# Reading a minibinder's interface with a TRIM7-like protein

The target is an E3 ubiquitin-protein ligase, TRIM7-like, from Sauria, or possibly one domain of it. Its site is a surface of strands and loops bearing both aromatic and charged side chains.

Target sequence: MNCGFGLRQATVSQLQSSHLKNGHKNVTLDPDTANPYLILSEDRKSVRDGEVRRRLPNNPERFDTHGDVLGCEGFTSGRHFWEVIVGREEGWGVGVARKSVKRKGDLGFDTTEGIWGLGKWDGGYKLCSPYEDPVPSEEPERIRVTLNCEGRRVSFYDADTAALLHADTAAPFSGETLQPYFYVSEKANLRLS

The starting minibinder, 90 residues long: RDDDDEVEALLRALARLLFRFRWFRFRFEERERRLAARARRRRFRDDDDDEEDEEERRRFRRSMDKFYSNFMKEFLEVLEELLRVRRRRR

Backbone model:
């Protein structure tokens, strides 16, 4: 057995190709952090907002108020990126959050809360406070989130055109572990690709 | 002048408050729409479902009231300070 559940040379080749993509991370969503209204796919690669609150525990790490969820892996060093298919609807956010981000109650879209994000809500594209909103020339359908831990930078690109949407060159992460962050509302559907 | 710097800082603080207001308003109004739609679709529900829905509605109302009250308080404080700075002009 080469590396677990039925992995073979083809699967190893796919993993090796992923590693060769300059720090491409296979991000999955952490169901223990997901707000009870959120519906995650079985492969933990997609999330949408549901109509019915699920009967889930109110564990300390779970967001209890709005449709937020974190990725499973935390980062303290290195350069990483992942891509998110965001579609055309509004009501979503993607980025990174400190592991210490507030889980209970309302959470601001704000760097002082420990979030560095890009979203589409309230009629347009937004960056977390205090950054100015972007005006993309084309509406991105897939966003690349890049994290440079040593450089203290989170950047957002249109993954299809390579257009830079925002580079945050003054993001004081303070050495804390960072996790992928996602927000989704009623109409939006996010998928890690 | 120092007064111009204070006004600029207060205007930036106001802009941050307004951004925060739009964010929280968006998320609260979305949840309000969801709760209203759920209430309209209810025809027959068991007692456990009704009890959980009632608790969620109470929690939501408290959070919404607290947010709007706190926002208004903070907004008025920034406006009062801006007026004080303008009154000190020489």
């Amino acid at each position: 057995m080469n590396c677990g559940f039925g992995l073979r040379q083809a699967t190893v080749s796919q993993l090796q190709s992923s590693h060769l993509k300059n720090g491409h991370k296979n991000v999955t969503l952490d169901p223990d952090t997901a707000n009870p209204y959120l519906i995650l796919s079985e492969d933990r690669k997609s999330v949408r907002d549901g109509e019915v609150r699920r009967r889930l525990p109110n564990n300390p790490e779970r967001f209890d108020t709005h449709g937020d969820v974190l990725g499973c892996e935390g980062f303290t060093s290195g350069r990483h990126f992942w891509e998110v298919i965001v579609g055309r609807e509004e009501g979503w956010g993607v980025g990174v959050a400190r592991k210490s981000v507030k889980r209970k109650g309302d959470l601001g879209f704000d760097t002082t809360e420990g979030i560095w994000g890009l979203g589409k809500w309230d009629g347009g594209y937004k960056l977390c406070s205090p950054y100015e909103d972007p005006v993309p020339s084309e509406e991105p359908e897939r966003i690349r989130v890049t994290l440079n831990c040593e450089g203290r930078r989170v950047s957002f690109y249109d993954a299809d055109t390579a257009a830079l949407l925002h580079a945050d060159t003054a993001a004081p992460f303070s050495g804390e572990t960072l996790q992928p962050y996602f927000y989704v509302s009623e109409k939006a559907n996010l998928r890690l690709s | 002048r120092d007064d111009d710097d204070e006004v600029e800082a207060l205007l930036r603080a106001l802009a941050r408050l307004l951004f925060r207001f739009r964010w929280f308003r968006f998320r609260f109004e979305e949840r309000e729409r969801r709760l209203a739609a759920r209430a309209r679709r209810r025809r027959f529900r068991d007692d456990d479902d009704d009890e959980e829905d009632e608790e969620e509605r109470r929690r939501f109302r408290r959070s919404m009231d607290k947010f709007y009250s706190n926002f208004m308080k903070e907004f008025l404080e920034v406006l009062e300070e801006l007026l004080r700075v303008r009154r000190r002009r020489r």

The structures and the effects of each substitution are computed predictions, not measurements. Each candidate alters the running best, initially the starting binder.

## 1. Arg16→His and Arg34→Tyr

On the binder's first helix, Arg16 grazes target Ser129, while Arg34 rests against target Tyr37 and forms a salt bridge with Asp49. Would histidine and tyrosine here hurt the binder's grip?

Yes, they are predicted to weaken binding, and both are dropped. His16 hydrogen-bonds to target Ser129, and Tyr34 to the backbone of target Gly50 and Glu51. These bonds may not repay the lost salt bridge, though neither substitution can be blamed alone.

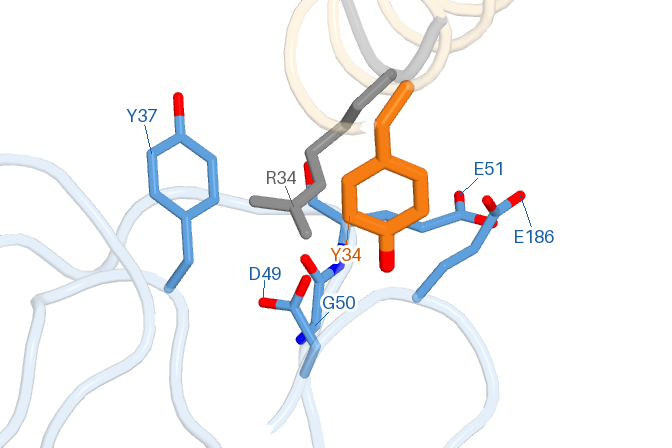
Arg34→Tyr, with the old side chain gray, the new one orange, and target Tyr37, Asp49, Gly50, Glu51 and Glu186 blue. These views use one predicted model apiece and draw its polar contacts as dashes; some don't hold up in repeat predictions, and the text doesn't count them.

## 2. Glu30→Val

Glu30, on the first helix, hydrogen-bonds to target Ser185 and the Glu186 backbone, and lies near Asp49. Does valine undermine what the running best does well?

No, it builds on it in the prediction and is carried forward. Val30 nestles against target Ser185 and Glu186, and binder Arg31 now meets target His66. Removing a negative charge from acidic surroundings probably outweighs the lost hydrogen bonds.

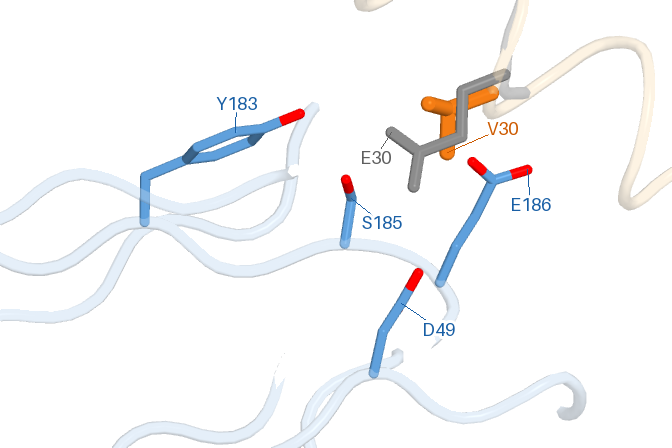
Glu30→Val beside target Asp49, Tyr183, Ser185 and Glu186.

## 3. Phe26→Lys

One helical turn away, binder Phe26 sits among target Gly91, Trp121, Asp122 and Tyr183. Can you say whether lysine raises binding?

It doesn't; predicted binding falls sharply, so Phe26 stays. The binder can no longer be placed reliably. A flexible, charged chain presumably cannot replace a flat ring between aromatic neighbors, even with an aspartate nearby.

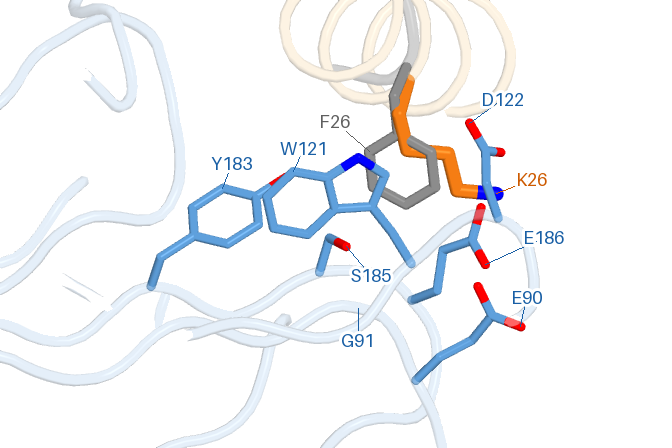
Phe26→Lys with target residues including Gly91, Trp121, Asp122 and Tyr183.

## 4. Ala37→Arg and Phe67→Gln

Neither Ala37, on the first helix, nor Phe67, on the second, touches the target consistently. Would arginine and glutamine loosen the binder's hold?

No, they are expected to improve it, and both join the running best. Arg37 forms salt bridges with target Glu51 and Glu186, whereas Gln67 only brushes target Asp106. The charge pairing is a plausible explanation, but the two contributions cannot be separated.

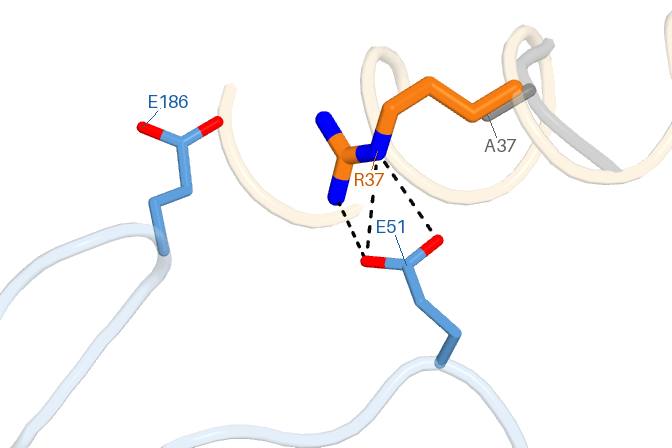
Ala37→Arg with target Glu51 and Glu186.

## 5. Glu52→Asn

Glu52, on the second helix, forms salt bridges with target Arg53 and Arg55. Does a neutral asparagine undermine the running best?

No, it keeps pace in predicted binding, though it is not adopted. Asn52 makes no lasting contact, suggesting that those bridges add little, as often happens when water competes for the charges.

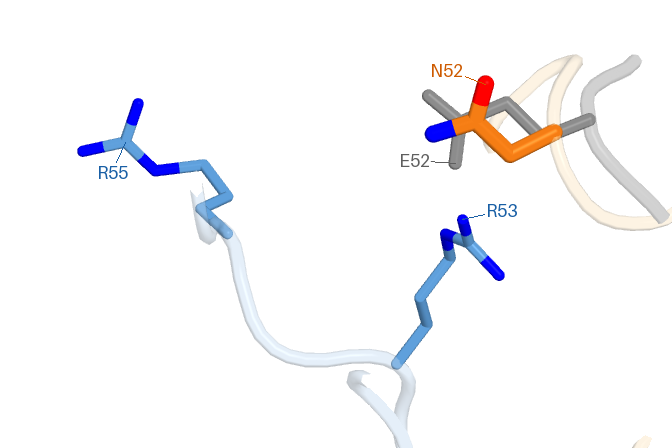
Glu52→Asn with target Arg53 and Arg55.

## 6. Arg34→Ser

Binder Arg34 now lies against target Tyr37 and Glu51 while pairing with Asp49. Does shortening it to serine raise binding?

It doesn't; computed binding is flat, and Arg34 stays. Ser34 scarcely reaches target Gly50 and Glu51, but binder Arg31 leaves target Thr65 and His66 to pair with Asp49. A neighboring arginine thus seems able to cover the loss.

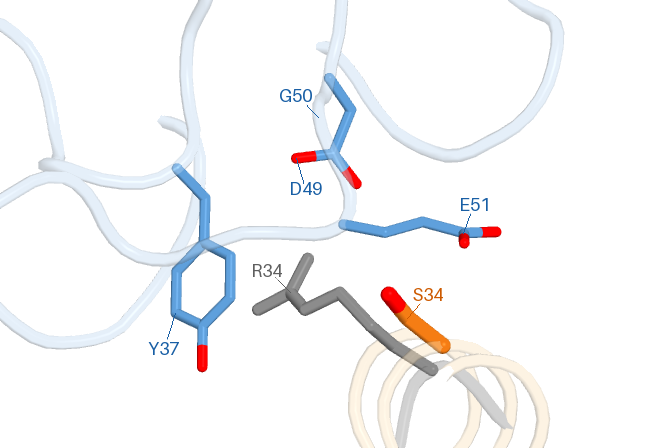
Arg34→Ser beside target Tyr37, Asp49, Gly50 and Glu51.

## 7. Phe24→Tyr and Arg31→Tyr

On the first helix, Phe24 leans on target Asp106 and Gly108. Binder Arg31 touches target His66, hydrogen-bonds to the Thr65 backbone and sits near the like-charged Arg53. Would two tyrosines hurt the grip?

No, binding is predicted to hold steady, and neither is kept. Tyr24 preserves the loop packing and adds a hydrogen bond to target Glu113, while Tyr31 merely skims target Tyr37. A gain and a loss may cancel, or both may be small.

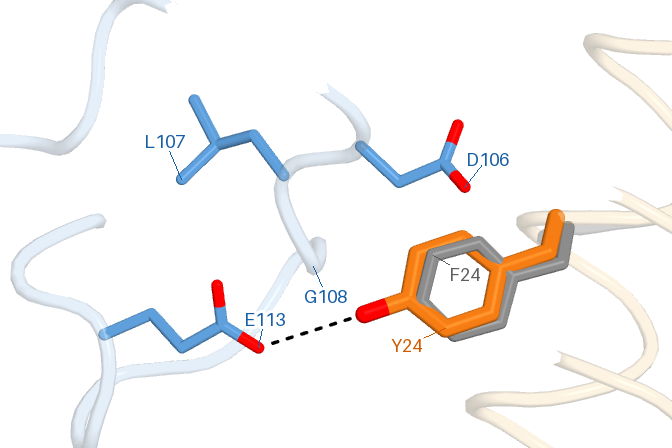
Phe24→Tyr with target Asp106, Leu107, Gly108 and Glu113.

## 8. Phe26→Pro and Phe60→Val

Binder Phe26 adjoins target Trp121 and Tyr183, and Phe60, on the second helix, rests on target Thr65. Do proline and valine undermine this arrangement?

Yes, predicted binding suffers badly, and both are discarded. No dependable bound arrangement emerges. Proline removes the ring and a backbone hydrogen-bond donor that the helix normally uses, making it the likelier cause, although Val60 may contribute.

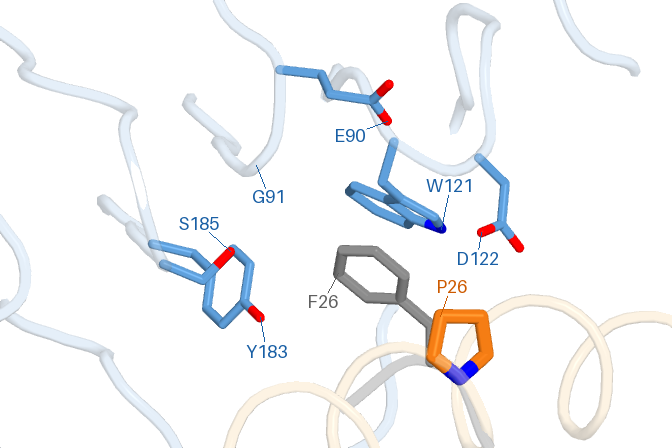
Phe26→Pro with target residues including Gly91, Trp121, Asp122 and Tyr183.

## 9. Arg34→Glu and Arg37→His

Binder Arg34 pairs with target Asp49, and binder Arg37 with target Glu51 and Glu186. Would you say that glutamate and histidine raise binding?

They don't; they lower predicted binding steeply, so both arginines remain. The binder's position is too uncertain to read contacts from. Together the substitutions trade two positive charges for an acid and a mostly neutral ring, probably turning attraction to this acidic patch into repulsion.

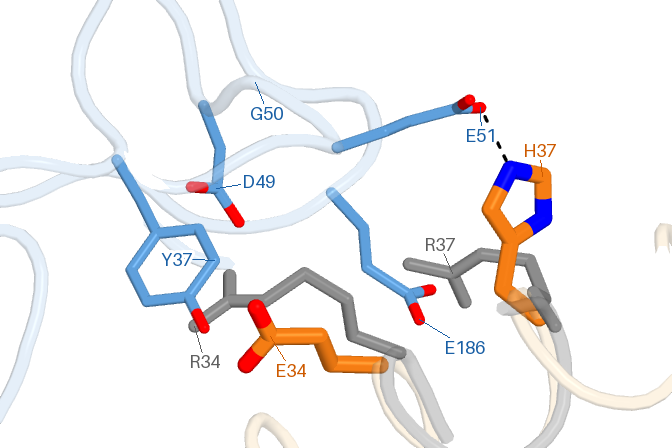
Arg34→Glu and Arg37→His with target Tyr37, Asp49, Gly50, Glu51 and Glu186.

## 10. Arg37→Tyr and Glu56→Arg

Binder Arg37 bridges two target glutamates, while Glu56, on the second helix, hydrogen-bonds to target Tyr37. Would tyrosine and arginine in their places hurt the grip?

Yes, modelled binding weakens greatly, and the running best stands. The binder sits differently, with neither new residue in steady contact. Lost salt bridges may be responsible, as may a new positive charge in the region of target Arg53.

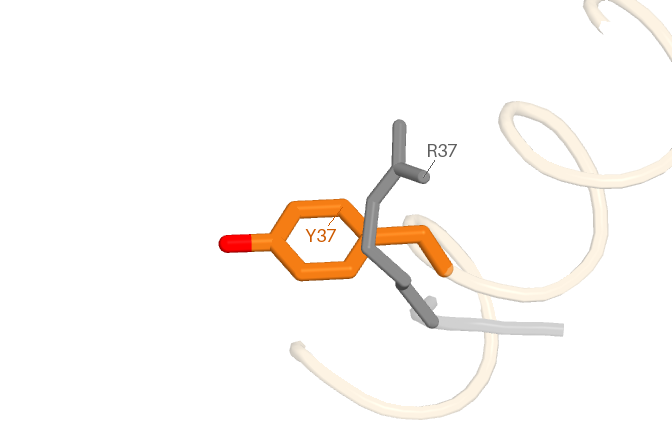
Arg37→Tyr, with the old binder overlaid on the new pose and no target residue near enough to draw.

## 11. Trp23→Tyr and Arg38→Glu

On the first helix, Trp23 hydrogen-bonds to the backbone of target Leu107 and fits against Gly108, Phe109, Trp121 and Tyr183. Binder Arg38 bonds to the backbone of target Glu51. Do tyrosine and glutamate undermine the running best?

Yes, severely in the prediction, so neither is retained. Tyr23 loses the Leu107 bond and the Tyr183 contact, Glu38 makes only glancing contacts, and binder Arg22 loses its bridge to target Asp122. Both the smaller ring and the added acid near target Glu51 could contribute.

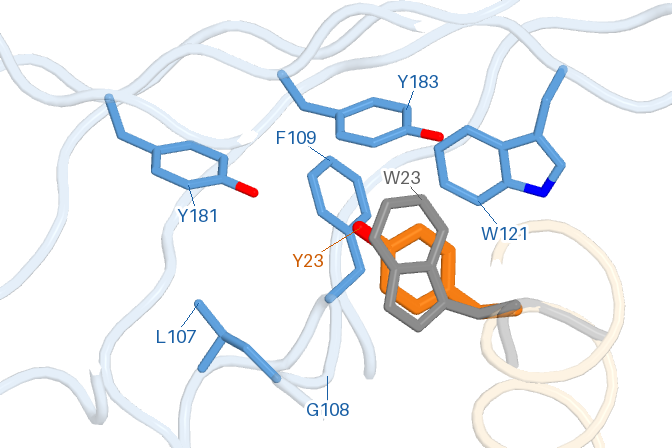
Trp23→Tyr among target Leu107, Gly108, Phe109, Trp121, Tyr181 and Tyr183.

## 12. Asp46→Gly and Lys73→Arg

Asp46, in the binder's loop, and Lys73, on its second helix, have no regular partner on the target. Does this candidate raise binding?

It does, as computed, and becomes the running best. Neither new residue holds the target either, so the contacts do not explain the gain.

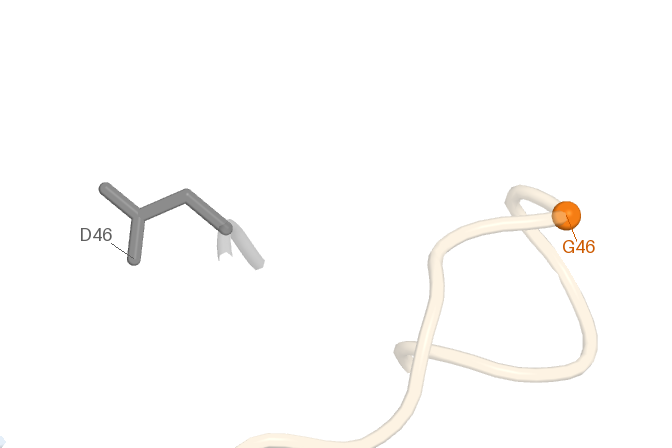
Asp46→Gly, with the old binder overlaid on the new pose and no target residue within drawing range.

## 13. Val30→Pro

Binder Val30 lies against target Ser185 and Glu186. Would proline hurt the binder's grip?

Yes, it is expected to weaken binding, and Val30 stays. Pro30 keeps only the Glu186 contact, and binder Phe24 and Arg31 lose packing, although other contacts appear. Proline probably distorts the helix that presents these side chains.

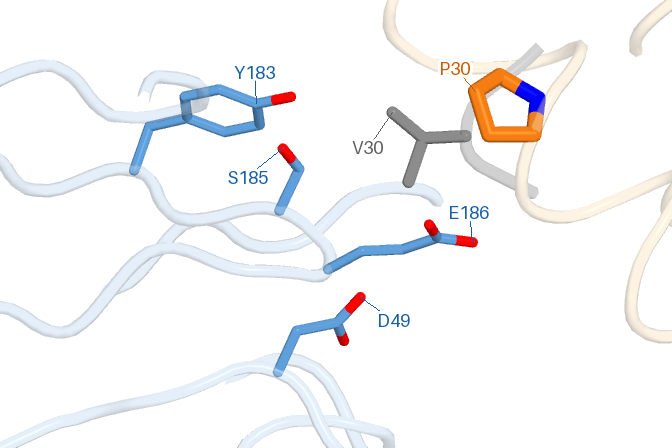
Val30→Pro beside target Asp49, Tyr183, Ser185 and Glu186.

## 14. Lys66→Arg

Lys66, on the binder's second helix, makes no sustained contact with the target. Does arginine undermine what the running best does well?

No, it keeps pace in the prediction, but is not carried forward. Arg66 also finds no partner, so exchanging one positive side chain for another probably changes little.

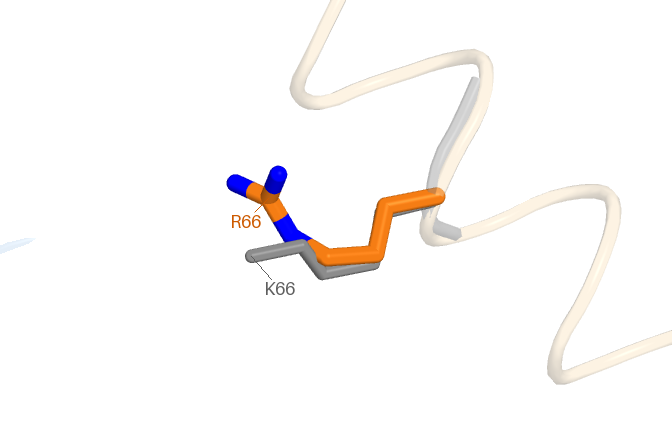
Lys66→Arg, with no target residue close enough to show.

## 15. Asp4→Glu and Phe26→His

Asp4, early in the first helix, has no stable target contact, whereas binder Phe26 meets target Gly91, Trp121, Asp122 and Tyr183. Can you say whether glutamate and histidine raise binding?

They don't; predicted binding is level, and the running best is unchanged. Glu4 remains unengaged. His26 lies against target Trp121 and Tyr183 and hydrogen-bonds to the latter, while binder Arg22 loses its bridge to target Asp122. Set beside lysine and proline, histidine suggests that a flat ring is what matters here.

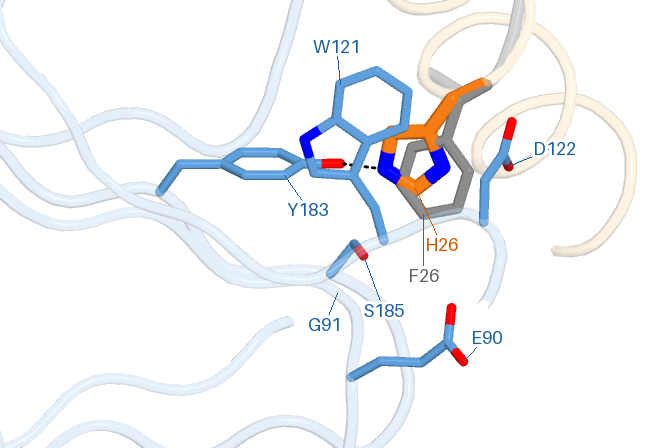
Phe26→His with target residues including Gly91, Trp121, Asp122 and Tyr183.

## What this target wants

The best design overall is candidate 12. It carries Glu30→Val, Ala37→Arg, Asp46→Gly, Phe67→Gln and Lys73→Arg, and is predicted to bind far better than the start, with a confidently modelled interface.

Its sequence: RDDDDEVEALLRALARLLFRFRWFRFRFEVRERRLARRARRRRFRGDDDDEEDEEERRRFRRSMDKQYSNFMREFLEVLEELLRVRRRRR

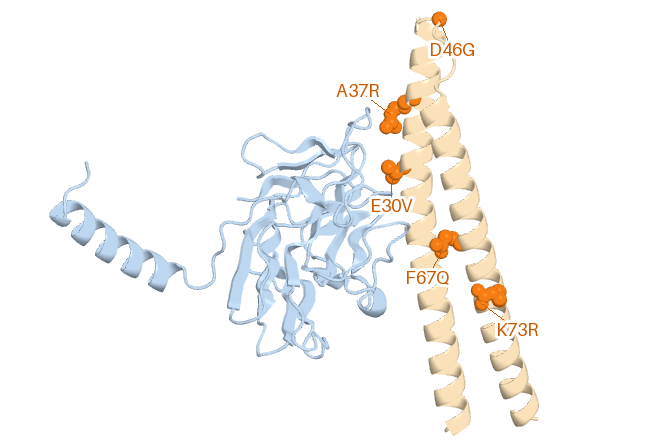
The final complex, with the target pale blue, the binder pale orange and side chains that differ from the start as orange spheres.

The predictions favor an unbroken first helix that presents Phe19, Trp23 and Phe26 to the aromatic patch of target Phe109, Trp121 and Tyr183. Binder Phe24 lies on the adjoining loop, and binder Arg27 pairs with target Asp68. Position 26 appears to accept histidine and position 24 tyrosine, while the case for positions 19 and 27 rests on contacts alone.

Farther along, facing target Asp49, Glu51 and Glu186, they favor an uncharged valine at binder position 30 and positive charge around 31, 34, 37 and 38, though Arg34 seems dispensable when Arg31 can stand in. The second helix adds contacts, of which Glu52's salt bridges appear optional.

The predictions argue against proline within the first helix, losing the ring at 26, and placing acids opposite the acidic patch. They also favor keeping Trp23 and Arg37, although that evidence comes only from paired substitutions.